A minibinder at the helix and loop surface of TsaE

The surface that this binder covers on TsaE, a tRNA threonylcarbamoyladenosine biosynthesis protein from an unclassified Porphyromonas, is built from two helices, the loops beside them and the edges of nearby strands. It mixes nonpolar side chains with acidic ones and exposed backbone. The binder, a chain of 71 residues, meets it mainly with its first helix.

Target sequence: MKEQTSYRIETIDALPQVVERFIDEVLPYGDIFSFTAPMGTGKTTFIKALAEALGVEDVINSPTFSIINEYRAEPSGELIYHFDCYRLEKLSDALNLGVEDYLESGALCLIEWPEILEEILPADTVRVTIEEEAGTGARLLTVTYYKN

Starting binder sequence: DKEERYFRYLFKRYMRKAREKVRRMGDFGEEEFRRKVRRVMEEYVREIRRKHGPNSEAYYLMSRYFREEFR

Predicted starting complex, target first:
């Protein structure tokens, strides 16, 4: 069953509550989450708050790249992959980094700037869009996912 | 309670993965599908026990959620 739900983030102070609801209501229903939003709308801020709420304390691989970051959630020990595809120019660049292995791993994958990966994203990818509400500055998260 | 919320999320995620695994095994009637999902979940809860210990909050919570789901 394809579902769509929305969350309104009035101010930064509301972010933790929205993250908790997202974890409870949406996060269990997918492994791969794509985040589409204009620069500066808060997708990285949301992803970091989400990772923190899941118990992430440090980046495991801490590489010089900012393209694929590996996080470990504690106390579970689960791996979380955070992709920032902003600097990728074409799909073959992503494939050379081994993106398919991460997407096939079964771990939680949180993807910023997912457009370059669209061809290889599974059909059941959870789609998150973030928009700034006109006139208020609030953020609206719209999530499309499959609930089975 | 942050820890309880996390393990509730983890249980739901494991349930989804268990259902997906059983669906890949074949098309089953509702009763048999549920029995097979229960067996997969039993394995996941045993792994939580192994990883965190039989006296851990993690095992207590996951076991409680298991009993609630399959009661």
């Amino acid at each position: 069953m394809k579902e769509q739900t929305s969350y309104r983030i009035e101010t930064i102070d509301a972010l933790p509550q929205v993250v908790e609801r997202f974890i409870d209501e949406v996060l269990p229903y997918g492994d791969i989450f794509s985040f589409t939003a204009p620069m500066g709308t808060g997708k990285t801020t949301f992803i970091k708050a989400l990772a923190e709420a899941l118990g992430v304390e440090d980046v495991i691989n801490s590489p010089t790249f900012s393209i694929i970051n590996e996080y470990r959630a504690e106390p579970s020990g689960e791996l979380i992959y955070h992709f920032d595809c902003y600097r990728l120019e074409k799909l073959s660049d992503a494939l050379n980094l081994g993106v398919e292995d991460y997407l096939e791993s079964g771990a939680l994958c949180l993807i910023e700037w997912p457009e370059i990966l669209e061809e290889i994203l599974p059909a059941d990818t959870v789609r998150v869009t973030i928009e700034e509400e006109a006139g208020t500055g609030a953020r609206l998260l719209t999530v499309t996912y499959y609930k089975n | 309670d942050k820890e309880e919320r996390y393990f509730r999320y983890l249980f739901k995620r494991y349930m989804r993965k268990a259902r997906e695994k059983v669906r890949r095994m074949g098309d089953f009637g509702e009763e048999e599908f549920r029995r097979k999902v229960r067996r997969v979940m039993e394995e996941y809860v045993r792994e939580i026990r192994r990883k965190h210990g039989p006296n851990s909050e993690a095992y207590y919570l996951m076991s409680r959620y298991f009993r609630e789901e399959f009661r």

All structures and outcomes here come from computation, not from experiment. Each design is an edited copy of the running best, initially the starting binder, and is compared with it.

The first design is K12->Q + R13->E. Binder K12 hydrogen bonds to the backbone of target D24 and rests on P28, while R13 pairs with target D31 and E78 and bonds to the G106 backbone. After these edits, the binder is predicted to show a large loss in affinity, and no reliable bound arrangement emerges. Glutamate probably meets repulsion where arginine met complementary charges, although either edit could be responsible.

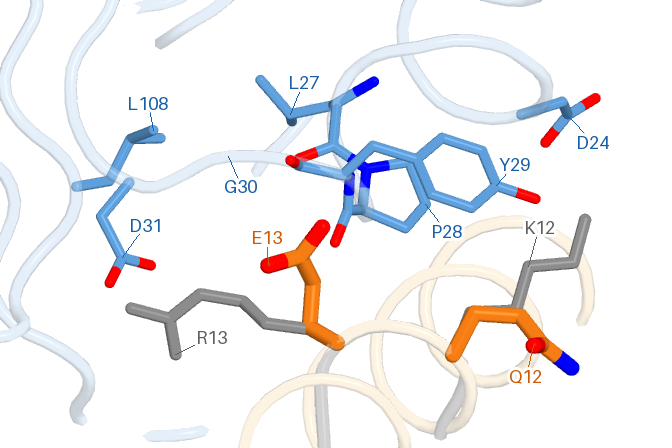
K12->Q + R13->E laid onto the earlier design's pose near target D24, P28 and D31, with old side chains gray, new ones orange and target residues blue. Here and below, any dashes link polar atoms that lie close in one sampled model; the text follows the consensus of the predictions, so the two can differ.

K12->N changes only the lysine that lies against target D24 and P28. In comparison to the running best, this binder shows a large predicted loss of affinity. It cannot be placed on the target with confidence. Asparagine can form hydrogen bonds, but it presumably lacks the reach or the positive charge needed here.

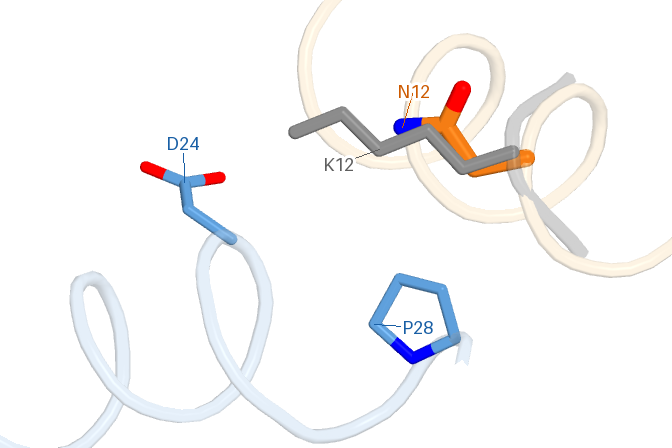
K12->N beside target D24 and P28.

K12->E reverses the charge at the same contact. The modelled result is a large regression, again without a dependable pose. Glutamate would bring an acid close to target D24, and it cannot donate a hydrogen bond to the backbone. Since the neutral asparagine also fares badly, the loss of lysine itself probably matters.

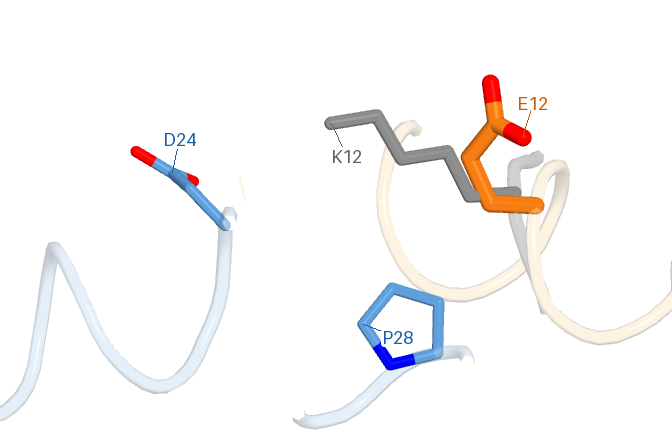
K12->E beside target D24 and P28.

Y9->L replaces the binder tyrosine that sits among target I23, L27, P28 and L54. The predicted affinity of this variant comes out far behind, and its position on the target is uncertain. Leucine is nonpolar like these neighbours, but it is probably too short to span them as an aromatic ring does.

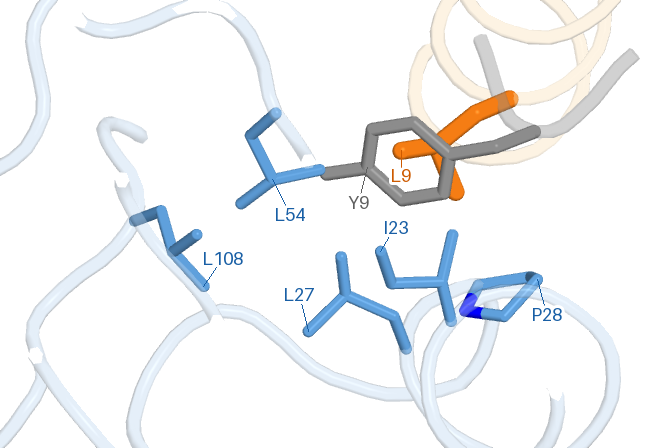
Y9->L among target I23, L27, P28 and L54.

The next design is L10->E + R16->K. Binder L10 only grazes target E78, whereas R16 bonds to the backbone of P28 and G30, lies along Y29 and G30, and pairs with D31. With these edits, the binder is expected to grip the target far worse, and no trustworthy complex results. A new acid beside target E78 is a plausible cause, but its effect cannot be separated from that of the lysine.

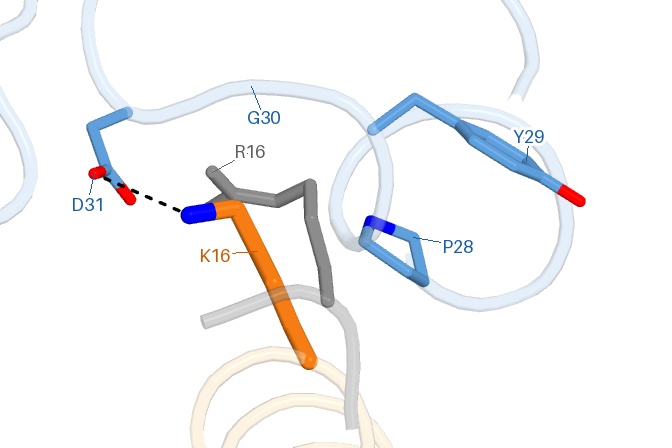
R16->K beside target P28, Y29, G30 and D31.

Y14->F removes the hydroxyl from a binder tyrosine that hydrogen bonds to target E78. After this edit, the binder shows a computed loss in affinity. The phenylalanine keeps no lasting contact with the target, which suggests that the value of this tyrosine lies in its polar tip.

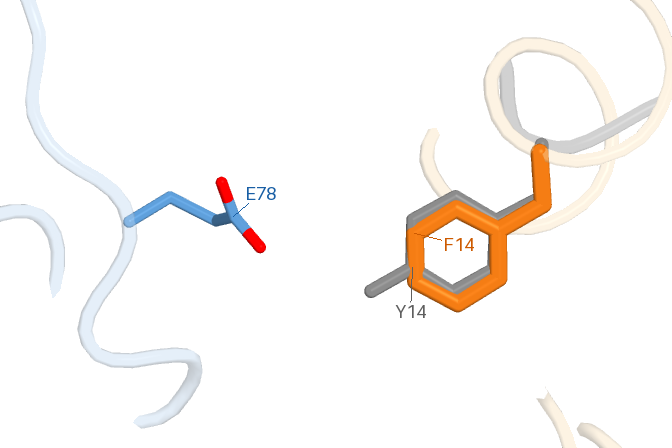
Y14->F near target E78.

R16->V puts a small branched side chain in place of the arginine that runs along the target loop from P28 to D31. In comparison to the running best, this binder shows a predicted gain in affinity and is carried forward. Valine nestles against target P28 and Y29, and binder K12 gains a salt bridge to D24, although Y6, F7 and Y9 each give up some contact. A compact nonpolar group seems to suit this loop better than a long charged one, despite the polar bonds surrendered.

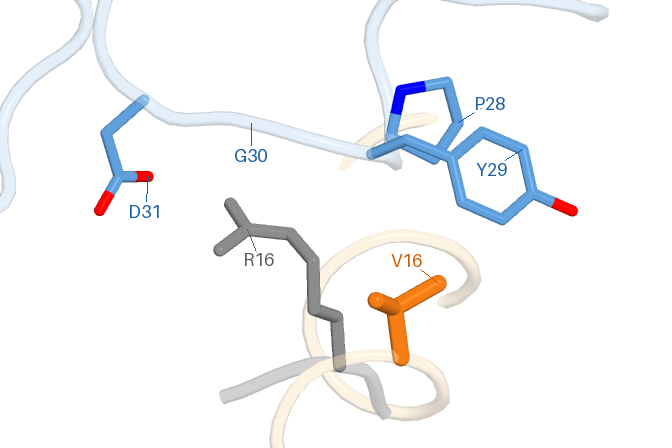
R16->V against target P28, Y29, G30 and D31.

Y44->E alters a residue on the binder's second helix that has no persistent contact with the target. The prediction is a regression from the running best. The glutamate does not reach the target either, and the small shifts around binder Y6 and R13 offer no clear explanation. The tyrosine may help to support the binder's own fold.

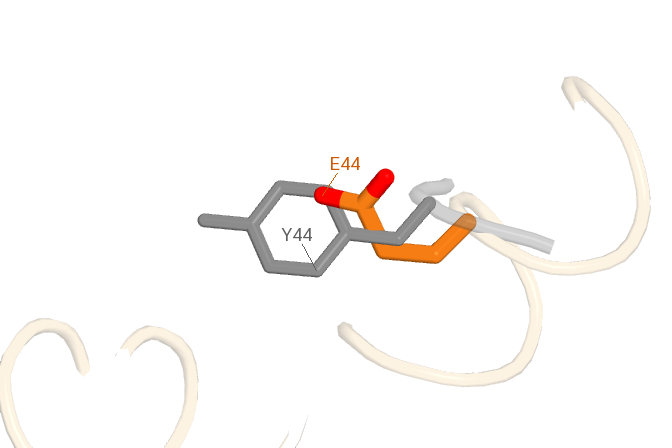
Y44->E, with no target residue close enough to be drawn.

E3->V + Y6->L changes the beginning of the first helix, where binder E3 rests on target P75 and Y6 on L54, S76 and E78. The modelled affinity of this variant comes out ahead, making it the running best. V3 stays on P75 and L6 touches only L54, while binder F7, Y9 and L10 gain packing against target P75, L54 and E78, respectively. The smaller nonpolar pair may let the helix settle more snugly, though neither edit can be credited alone.

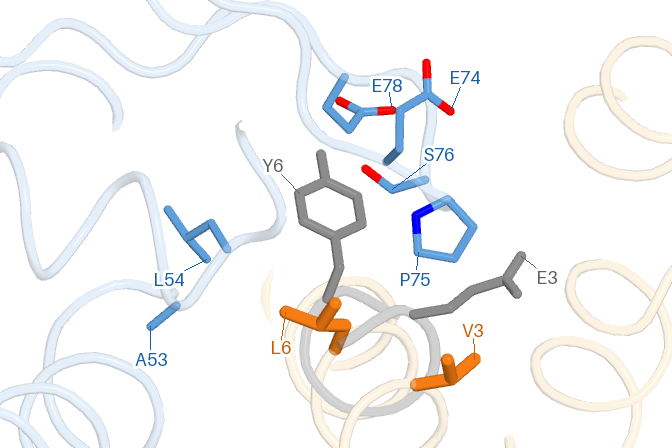
E3->V + Y6->L near target L54, P75, S76 and E78.

R5->K exchanges one basic residue for another at the binder's salt bridge to target E20. With this edit, the binder is predicted to grip the target about the same, and the running best stands. Lysine keeps the bridge, so either positive group appears to serve.

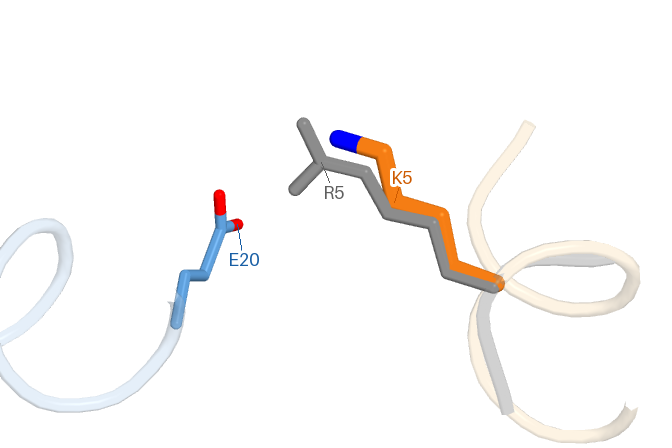
R5->K opposite target E20.

In K17->L + K51->Y, two binder lysines are replaced. K17 pairs with target D31 and bonds to the G106 backbone, and K51 lies against G77 and bonds to its backbone. After these edits, the binder is expected to show a loss in affinity. L17 finds no stable partner, Y51 merely brushes target R72, S76 and G77, and binder Y14 loses its bond to E78. The missing polar contacts probably account for the decline, though the share of each edit is unknown.

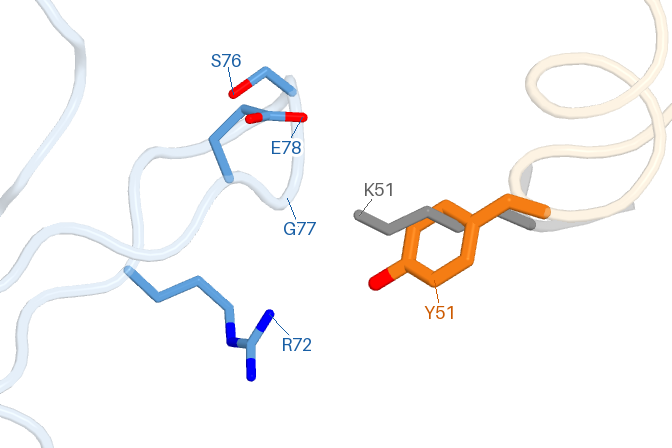
K51->Y near target R72, S76, G77 and E78.

K17->A trims away that same link to target D31 and G106, with no other edit. In comparison to the running best, the binder shows a computed loss of affinity. Alanine, like leucine, makes no lasting contact, supporting the inference that this site calls for a long, positively charged side chain.

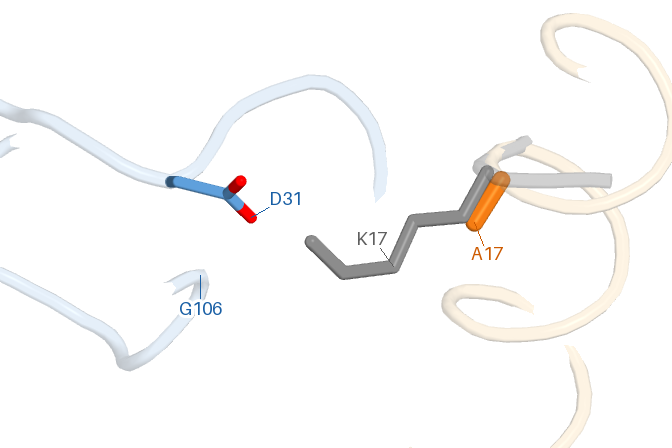
K17->A near target D31 and G106.

F7->M + Y14->N replaces the binder ring that lies on target P75 and S76 along with the tyrosine that bonds to E78. The predicted outcome is a regression. Neither new residue holds on to the target, and binder R13 and K17 lose backbone bonds, although R5 gains some contacts. Asparagine is probably too short to reach E78, but the cost of losing F7 is not isolated.

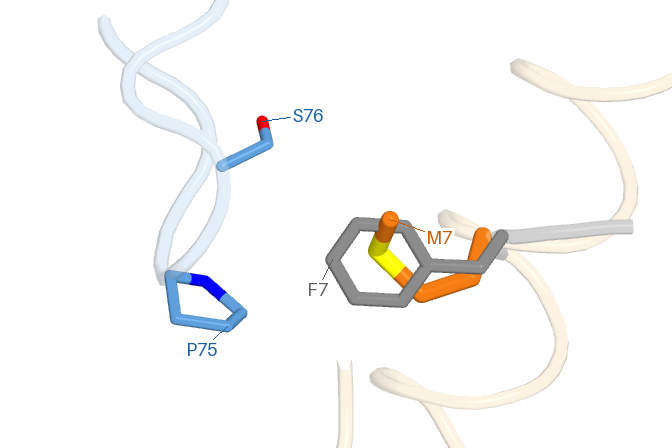
F7->M beside target P75 and S76.

E20->R reverses the charge of binder E20, which sits near the similarly negative target D124. The predicted affinity of this variant comes out ahead, and it becomes the running best. The arginine hydrogen bonds to the backbone of target Y29, Y146 and N148 and leans on N148. The edit probably both relieves repulsion and extends the interface to the target's C-terminus.

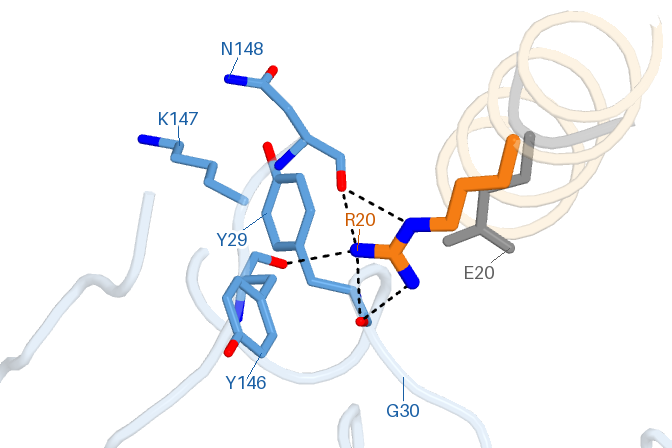
R20 from the edit E20->R, near target Y29, Y146 and N148.

L6->K + Y14->L alters the binder leucine on target L54 and, again, the tyrosine bonded to E78. With these edits, the binder is modelled to grip the target far worse, and its placement becomes unreliable. Leucine cannot supply the tyrosine's hydrogen bond, and lysine brings a charge to a nonpolar contact. Both may contribute.

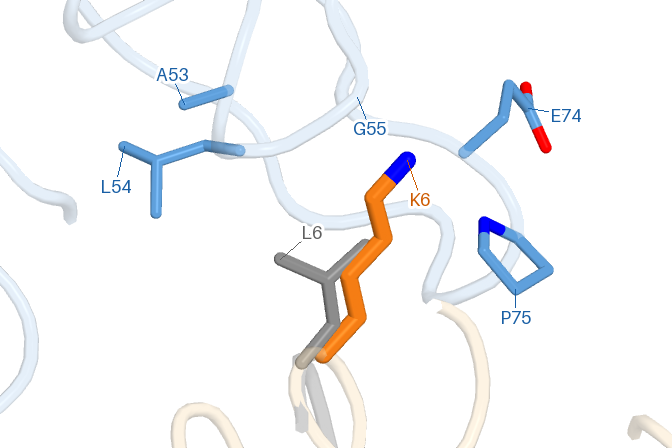
L6->K near target A53, L54 and P75.

V16->R restores the original arginine where binder V16 rests on target P28 and Y29. After this edit, the binder shows a large predicted loss in affinity. The arginine forms salt bridges to target D31 and D124 and bonds to the Y29 backbone, but binder R20 loses its own bond to that backbone, and K12 and R13 lose packing on the loop. The long side chain seems to disturb its neighbours at a cost that the new salt bridges do not repay.

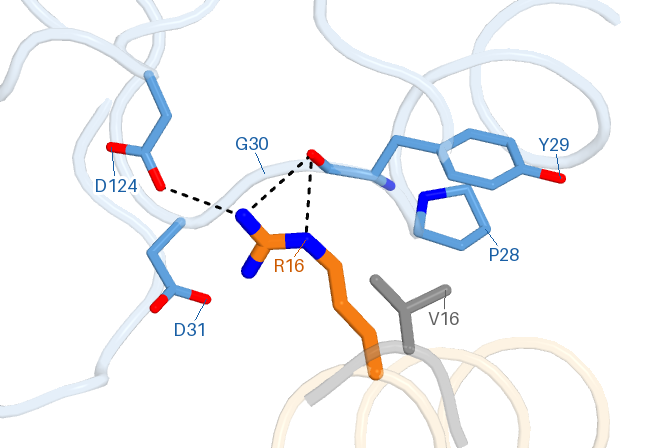
V16->R near target P28, Y29, G30, D31 and D124.

H52->L replaces a histidine on the binder's second helix that touches target S76 and bonds to its backbone. The computed affinity shows no real change, so the edit is not kept. Leucine only skims target P75 and S76, and binder V3 leaves P75. These peripheral contacts apparently contribute little.

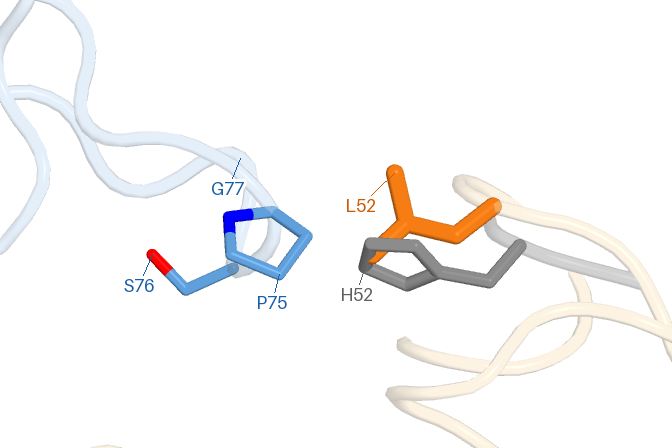
H52->L near target P75, S76 and G77.

K2->R + K51->E changes binder lysines that now make only glancing contact, K2 with target E52 and A53, and K51 with S76, G77 and E78. The predicted affinity of this variant comes out even, and the running best is retained. R2 bonds to the backbone of target E52, while E51 hardly meets G77. Both positions seem tolerant, although opposing effects could cancel.

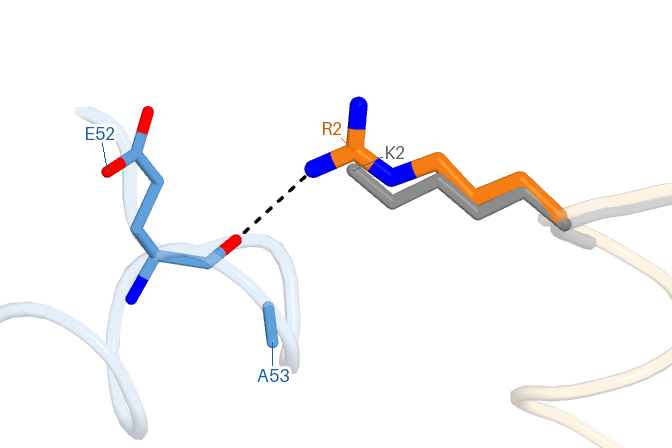
K2->R near target E52 and A53.

The best design overall carries E3->V + Y6->L + R16->V + E20->R. Its predicted affinity is far above that of the starting binder, and its interface is modelled with confidence.

Final binder sequence: DKVERLFRYLFKRYMVKARRKVRRMGDFGEEEFRRKVRRVMEEYVREIRRKHGPNSEAYYLMSRYFREEFR

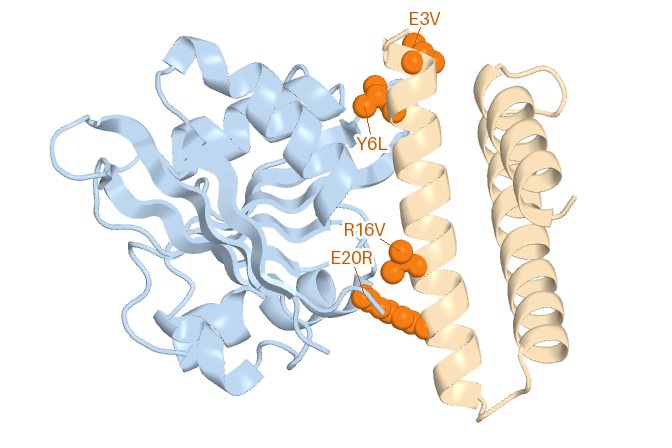
The final complex, with the target pale blue, the binder pale orange and the side chains that differ from the start as orange spheres.

The predictions favor a binder whose first helix combines close nonpolar packing with long polar side chains. Binder Y9 should keep its ring among target I23, L27, P28 and L54, and position 16 is best as a compact valine against P28 and Y29. V3 and L6, favored as a pair, join F7 in covering target P75 and L54. Positive residues suit the acids and exposed backbone: binder K12 at target D24, R13 and K17 at D31 and G106, and R20 at Y29 and the C-terminus. Binder Y14 needs its hydroxyl for target E78, while position 5 accepts arginine or lysine opposite target E20.

The predictions argue against acids at binder positions 12 and 20, and probably at 10 and 13, though those were changed only alongside other edits. They also disfavor shortening K12 or K17, replacing the ring at 9 with leucine, placing arginine at 16, and putting glutamate at 44, even though it lies away from the target. Binder positions 2, 51 and 52 appear to offer more freedom.